Student: The target is a DUF2917 domain-containing protein from Roseateles sp., possibly just one domain of it: MVLPTDGRPIELRLKRPVRLRVFGGRAWITRAGWPDDHWLEPGQTLDLPAPPGWYGWRLVVSGEGASLVTLKAETLD

The starting design is an 83-residue minibinder: DDEKEIKNNLNILEKEYDSDNIKEAKKYFDEAFKLLKQGGSSAEIRKLIKTGLDYLVEAQRGGIESSLLYEVFRLSRRIIQGL

Here is the predicted structure of the unmutated complex.
């Protein structure tokens, strides 16, 4: 998915365990209501475990980069 | 500096929008900055900022679209990285 280039944060709902990757720039990833935050840079991955309930993870994500920033999620099984 | 700019942006947003979510966010940022000046726990400061940001997400869901709000997010992540 393409992240807004003006820095607008977006919400993602993820209901399965995932591995996140970013392209074109870096992404700041937080989980609503959780204390941790993550910078994700190209070449890095972030593995999120199975969500604690049926509603899934509520992620708040924003991107930073001079060009198109793309966030990809790969399902972990 | 980042703290002053966050305060200014939240003040402008509060004046432009009658949003309880903006008002709540300000409270958490104000407490976070108070602890930051006092040399308080990094974990508590991070929790307060994250709570303020959660209220800003709710304000955005309510229809607020403003570069001032997006800039608060950018500056907040910079502060959190320095904790």

How does it sit on the target?

Tutor: Its third and fourth helices lie against the target's strands and neighboring loops. Helix 3 reaches from the target's Asp37 across Trp28 and Val60 to Glu11 and Arg58. Helix 4 meets the target's loop from Asp6 to Pro9, along with Trp28, Trp39, Ser62 and Glu64. All the structures and outcomes we discuss are computed predictions, with no experiment behind them.

Student: With that design as the template, what does the substitution K50S do?

Tutor: Computed binding goes down. The binder's Lys50, in helix 3, rests against the target's Thr30 and hydrogen bonds to the backbone of Trp34 and Asp36. Serine is probably too short to reach that loop, though this design has no reliable pose to check.

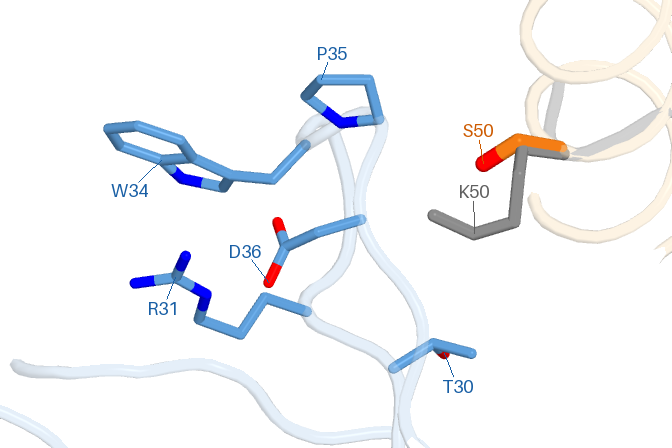
K50S is overlaid on the template's pose, with the old side chain gray, the new one orange, and target residues including Thr30, Trp34 and Asp36 blue. Dashes in these pictures mark polar contacts in a single prediction; a bond that most other predictions lack is treated as absent in the text.

Student: What about a larger residue there, K50F?

Tutor: That is predicted to destabilize the complex, and the binder's placement becomes uncertain. Phenylalanine offers bulk but no side-chain hydrogen bond donor, which suggests the target's loop needs lysine's polar tip as well as its reach.

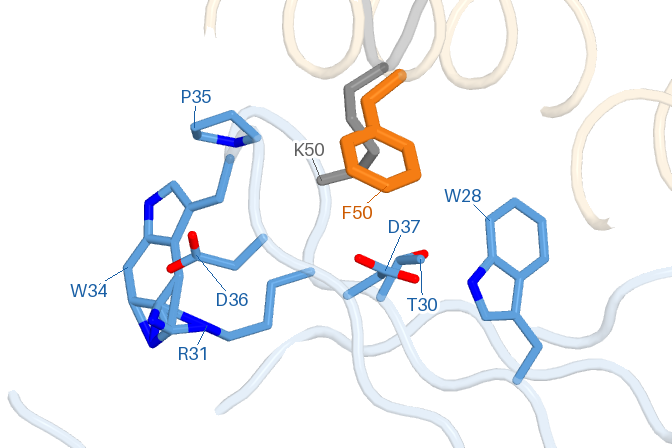
K50F is shown among the target's Trp28, Thr30, Trp34 and Asp36.

Student: And R46A, K50T and L53W together?

Tutor: Computed binding falls, with no dependable pose. In the template's helix 3, Arg46 forms a salt bridge with the target's Asp37, and Leu53 touches the target's Trp28. Alanine removes a charge, threonine shortens the reach to the loop, and tryptophan may crowd Trp28. Any of these could be responsible.

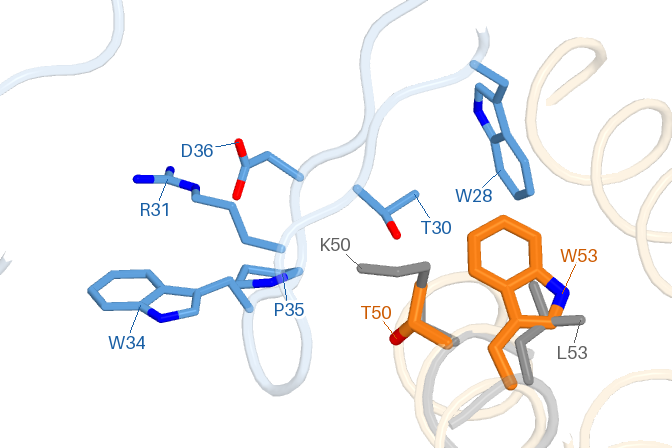
K50T and L53W are overlaid on the template's pose near the target's Trp28, Thr30 and Trp34.

Student: How do Y70F, R77K and Q81A fare in helix 4?

Tutor: They are predicted to destabilize the complex. The binder's Tyr70 lies along target residues Asp6 to Pro9. Its Arg77 contacts the target's Trp28 and Trp39, hydrogen bonds to Ser62 and pairs with Glu64, while its Gln81 hydrogen bonds to Trp39. Each substitution removes or reshapes a polar group, but the new arrangement is unresolved, so the cause stays open.

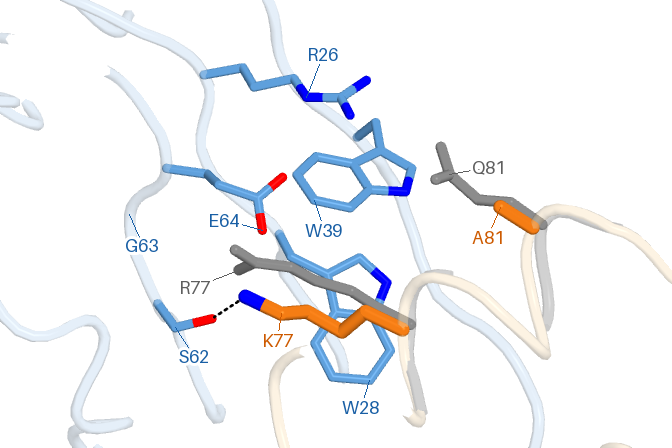
R77K and Q81A appear beside the target's Trp28, Trp39, Ser62 and Glu64.

Student: What happens with R46H, K50W and F73I?

Tutor: Computed binding drops, and no placement is trustworthy. Histidine is shorter than arginine and mostly neutral, a poorer partner for the target's Asp37. Tryptophan may not fit lysine's place at the loop, and isoleucine removes the helix 4 ring that rests on the target's Pro9. Their effects cannot be separated.

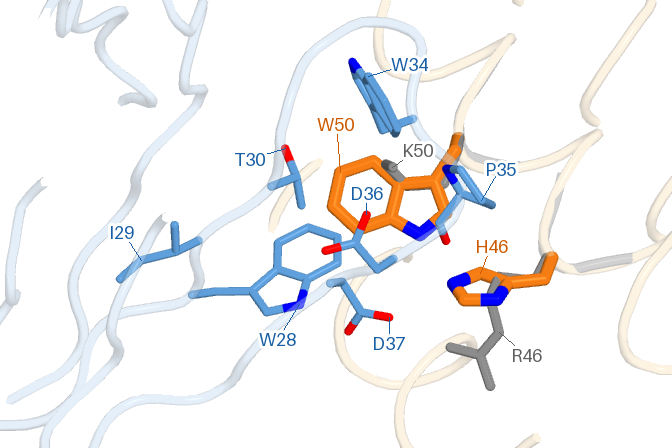
K50W and R46H are superimposed on the template's pose by the target's Thr30, Trp34 and Asp37.

Student: And R61H with F73V?

Tutor: The pair is predicted to destabilize the complex. The binder's Arg61, in helix 3, forms a salt bridge with the target's Glu11, although it also sits near the target's positive Arg58. Histidine may lose that bridge, and valine may cover less of the target's Pro9, but the modelled pose is too doubtful to tell.

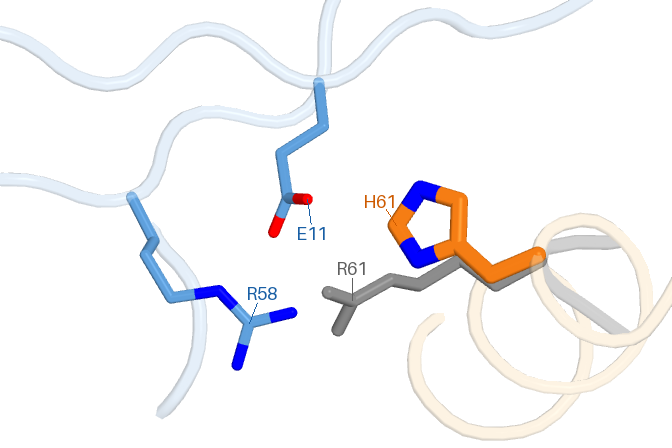
R61H is shown with the target's Glu11 and Arg58.

Student: What do two acidic substitutions, Y70E and R77E, do?

Tutor: Computed binding goes down, leaving the pose unsettled. Glutamate at binder position 77 would face the target's Glu64, plausibly turning attraction into repulsion. Position 70 also loses the ring that lies on the target's loop, so neither substitution takes the blame alone.

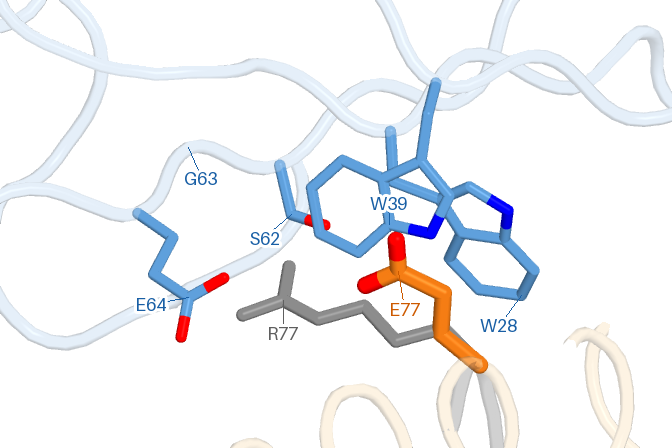
R77E is laid onto the template's pose among the target's Trp28, Trp39, Ser62 and Glu64.

Student: What about Q81E alone?

Tutor: Computed binding is essentially unchanged. The binder's Glu81 still leans on the target's Trp39, but exchanges the hydrogen bond to it for a salt bridge with the target's Arg26. The trade seems about even, and the starting design remains the template.

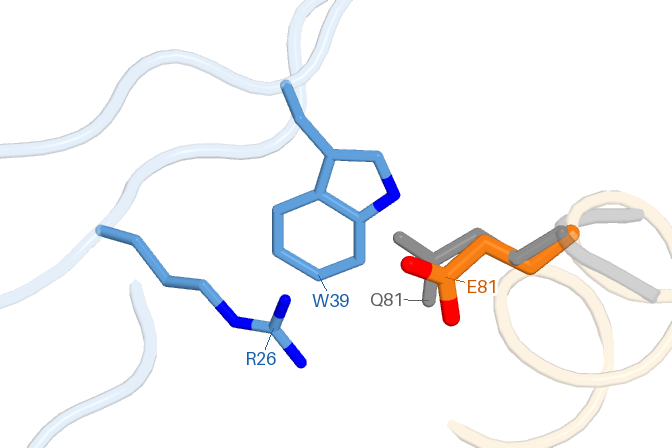
Q81E appears next to the target's Arg26 and Trp39.

Student: How does a design with K50Y, R61K and R77M do?

Tutor: Its computed binding declines, and its position is unclear. Lysine keeps the charge facing the target's Glu11, with less reach. Tyrosine and methionine remove positive groups that donate hydrogen bonds in the template, a plausible cost that this design does not isolate.

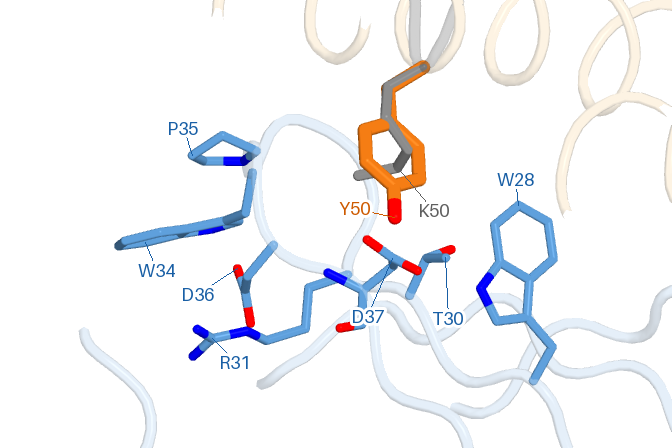
K50Y is overlaid on the template's pose near the target's Thr30, Trp34 and Asp36.

Student: And reversing a charge with R61E?

Tutor: This is predicted to destabilize the complex. Glutamate could relieve repulsion from the target's Arg58, but would confront the target's Glu11 with a like charge. With no reliable pose, I can only infer that pairing with Glu11 matters more.

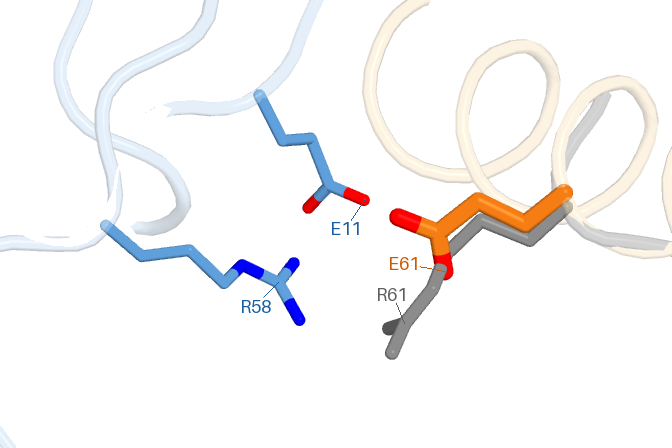
R61E is placed on the template's pose beside the target's Glu11 and Arg58.

Student: What comes of D54E and Q60N?

Tutor: Computed binding goes down, with no clear docking arrangement. In helix 3, Asp54 hydrogen bonds to the backbone of the target's Gly33, while Gln60 touches the target's Pro9 and bonds to its backbone. Both substitutions keep the functional group but alter length by one carbon, so geometry may matter at either site or both.

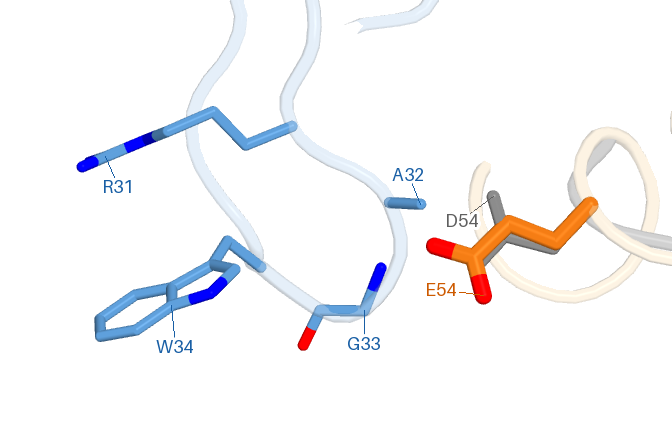
D54E is superimposed on the template's pose by target residues Arg31 to Trp34.

Student: What about F73Y combined with Q81E?

Tutor: Computed binding goes up sharply, and this design becomes the template. Where the binder's Phe73 touches only the target's Pro9, Tyr73 also reaches Trp28, Val60 and Ser62. The binder's Glu81 again pairs with the target's Arg26. Elsewhere, binder Lys50 gains contact with target Pro35, and binder Arg77 bonds to the backbone of target Gly63. Since Q81E alone changes little, tyrosine's broader packing probably drives the gain, though the two may cooperate.

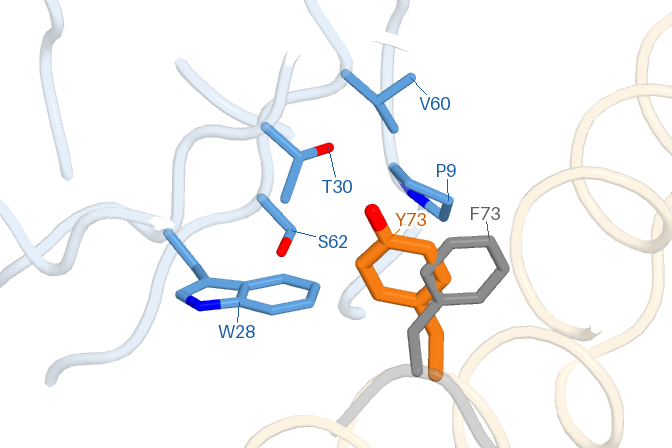
F73Y is shown among the target's Pro9, Trp28, Val60 and Ser62.

Student: On that template, what do Y70F and R77H do?

Tutor: They are predicted to destabilize the complex greatly, and the pose becomes unreliable. Histidine probably cannot span the target's Trp28, Trp39, Ser62 and Gly63 as arginine does. The binder's Tyr70, here against the target's Asp6 and Arg8, loses its hydroxyl too, which may contribute.

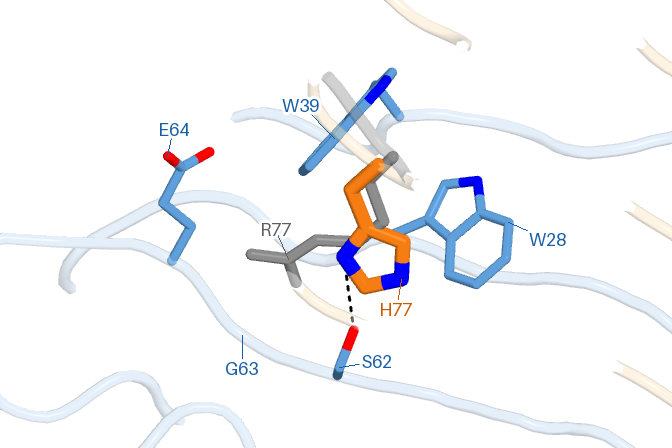
R77H appears with the target's Trp28, Trp39, Ser62 and Gly63.

Student: And E58Y, Y70M and Y73V?

Tutor: Computed binding falls steeply. The binder's Glu58, in helix 3, sits near the target's like-charged Glu11 but pairs with its Arg58, a salt bridge tyrosine cannot make. Helix 4 also loses two rings, including the broadly packed Tyr73. These are likely costs, though no dependable structure shows which dominates.

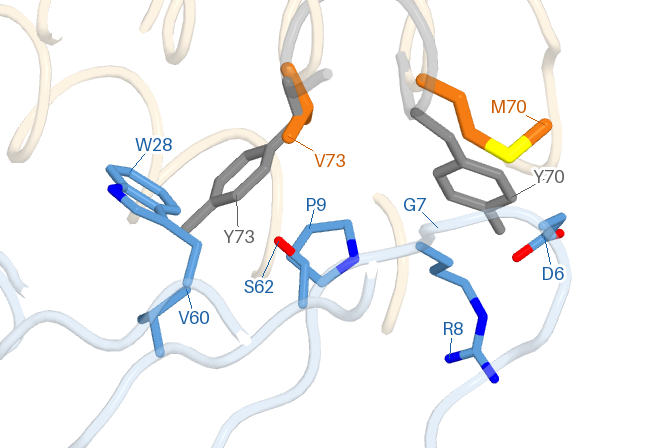
Y73V and Y70M are shown by the target's Asp6, Arg8, Pro9 and Trp28.

Student: What does R74K do?

Tutor: It is predicted to stabilize the complex, so it joins the template. The binder's Arg74, in helix 4, has no consistent target contact, whereas Lys74 settles against the target's Gly7. The charge is the same, so lysine's slimmer tip may simply fit this loop better.

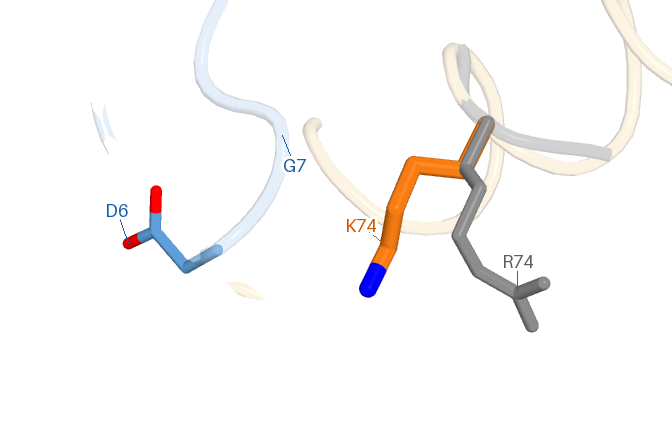
R74K is shown beside the target's Asp6 and Gly7.

Student: How about R46F, D54Y and R61K?

Tutor: Computed binding goes down a long way, without a credible pose. Phenylalanine cannot form the salt bridge to the target's Asp37, tyrosine may be too bulky beside its Gly33, and lysine may meet its Glu11 less well. The loss belongs to the combination.

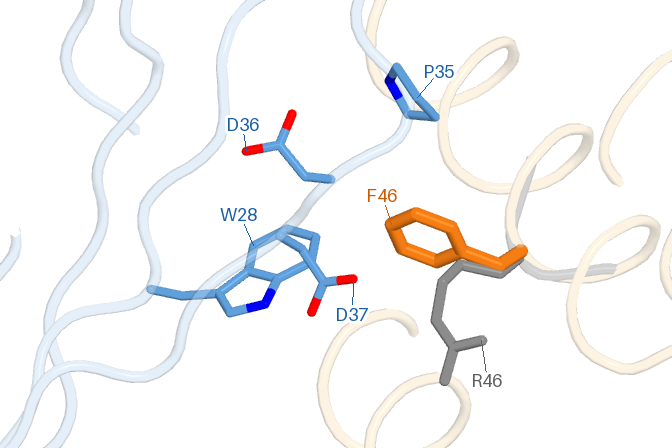
R46F is overlaid on the template's pose near the target's Pro35, Asp36 and Asp37.

Student: And E3I, L53V and Q60M?

Tutor: Computed binding rises, and all three are kept. Binder position 3, in helix 1, has no lasting target contact before or after. Val53 touches the target's Trp28 as leucine does, and Met60 stays on the target's Pro9 but gives up glutamine's backbone hydrogen bond.

Nearby, binder Tyr73 gains a hydrogen bond to target Ser62 and loses contact with Val60. Binder Lys50 trades backbone bonds to target Pro35 and Asp36 for one to Arg31. Methionine may suit proline's nonpolar ring, but these mixed changes do not clearly explain the gain or single out a substitution.

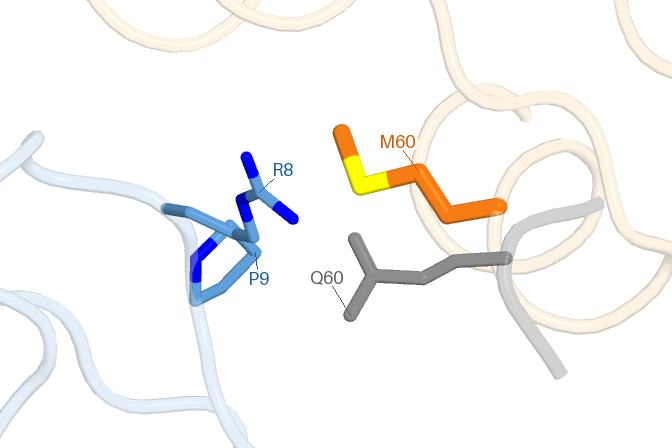
Q60M appears next to the target's Arg8 and Pro9.

Student: Which design is best overall?

Tutor: The one carrying E3I, L53V, Q60M, F73Y, R74K and Q81E, whose computed binding is far above the starting design's: DDIKEIKNNLNILEKEYDSDNIKEAKKYFDEAFKLLKQGGSSAEIRKLIKTGVDYLVEAMRGGIESSLLYEVYKLSRRIIEGL

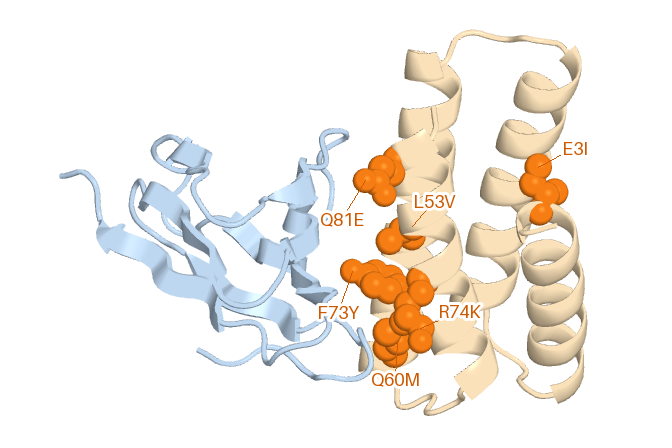
The whole final complex is shown with the target pale blue, the binder pale orange, and side chains that differ from the start as orange spheres.

Student: So what does this target want from a binder?

Tutor: In helix 4, the predictions favor tyrosine at 73 and arginine at 77, both combining packing on the target's Trp28 with a hydrogen bond to its Ser62. They favor lysine over arginine at 74, by the target's Asp6 and Gly7. Binder Tyr70 stays against that loop, and position 81 accepts glutamine or glutamate beside the target's Trp39.

In helix 3, they favor lysine at 50, donating hydrogen bonds to the target's loop backbone, and arginine at 61, facing the target's Glu11. Binder Arg46, Asp54 and Glu58 supply further polar contacts, and nonpolar Val53 and Met60 fit the target's Trp28 and Pro9, although the evidence for these comes only from combined substitutions.

The predictions argue against serine or phenylalanine at binder position 50 and a negative charge at 61. Less directly, they discourage replacing the binder's Arg77 or Tyr70, or removing the ring at 73.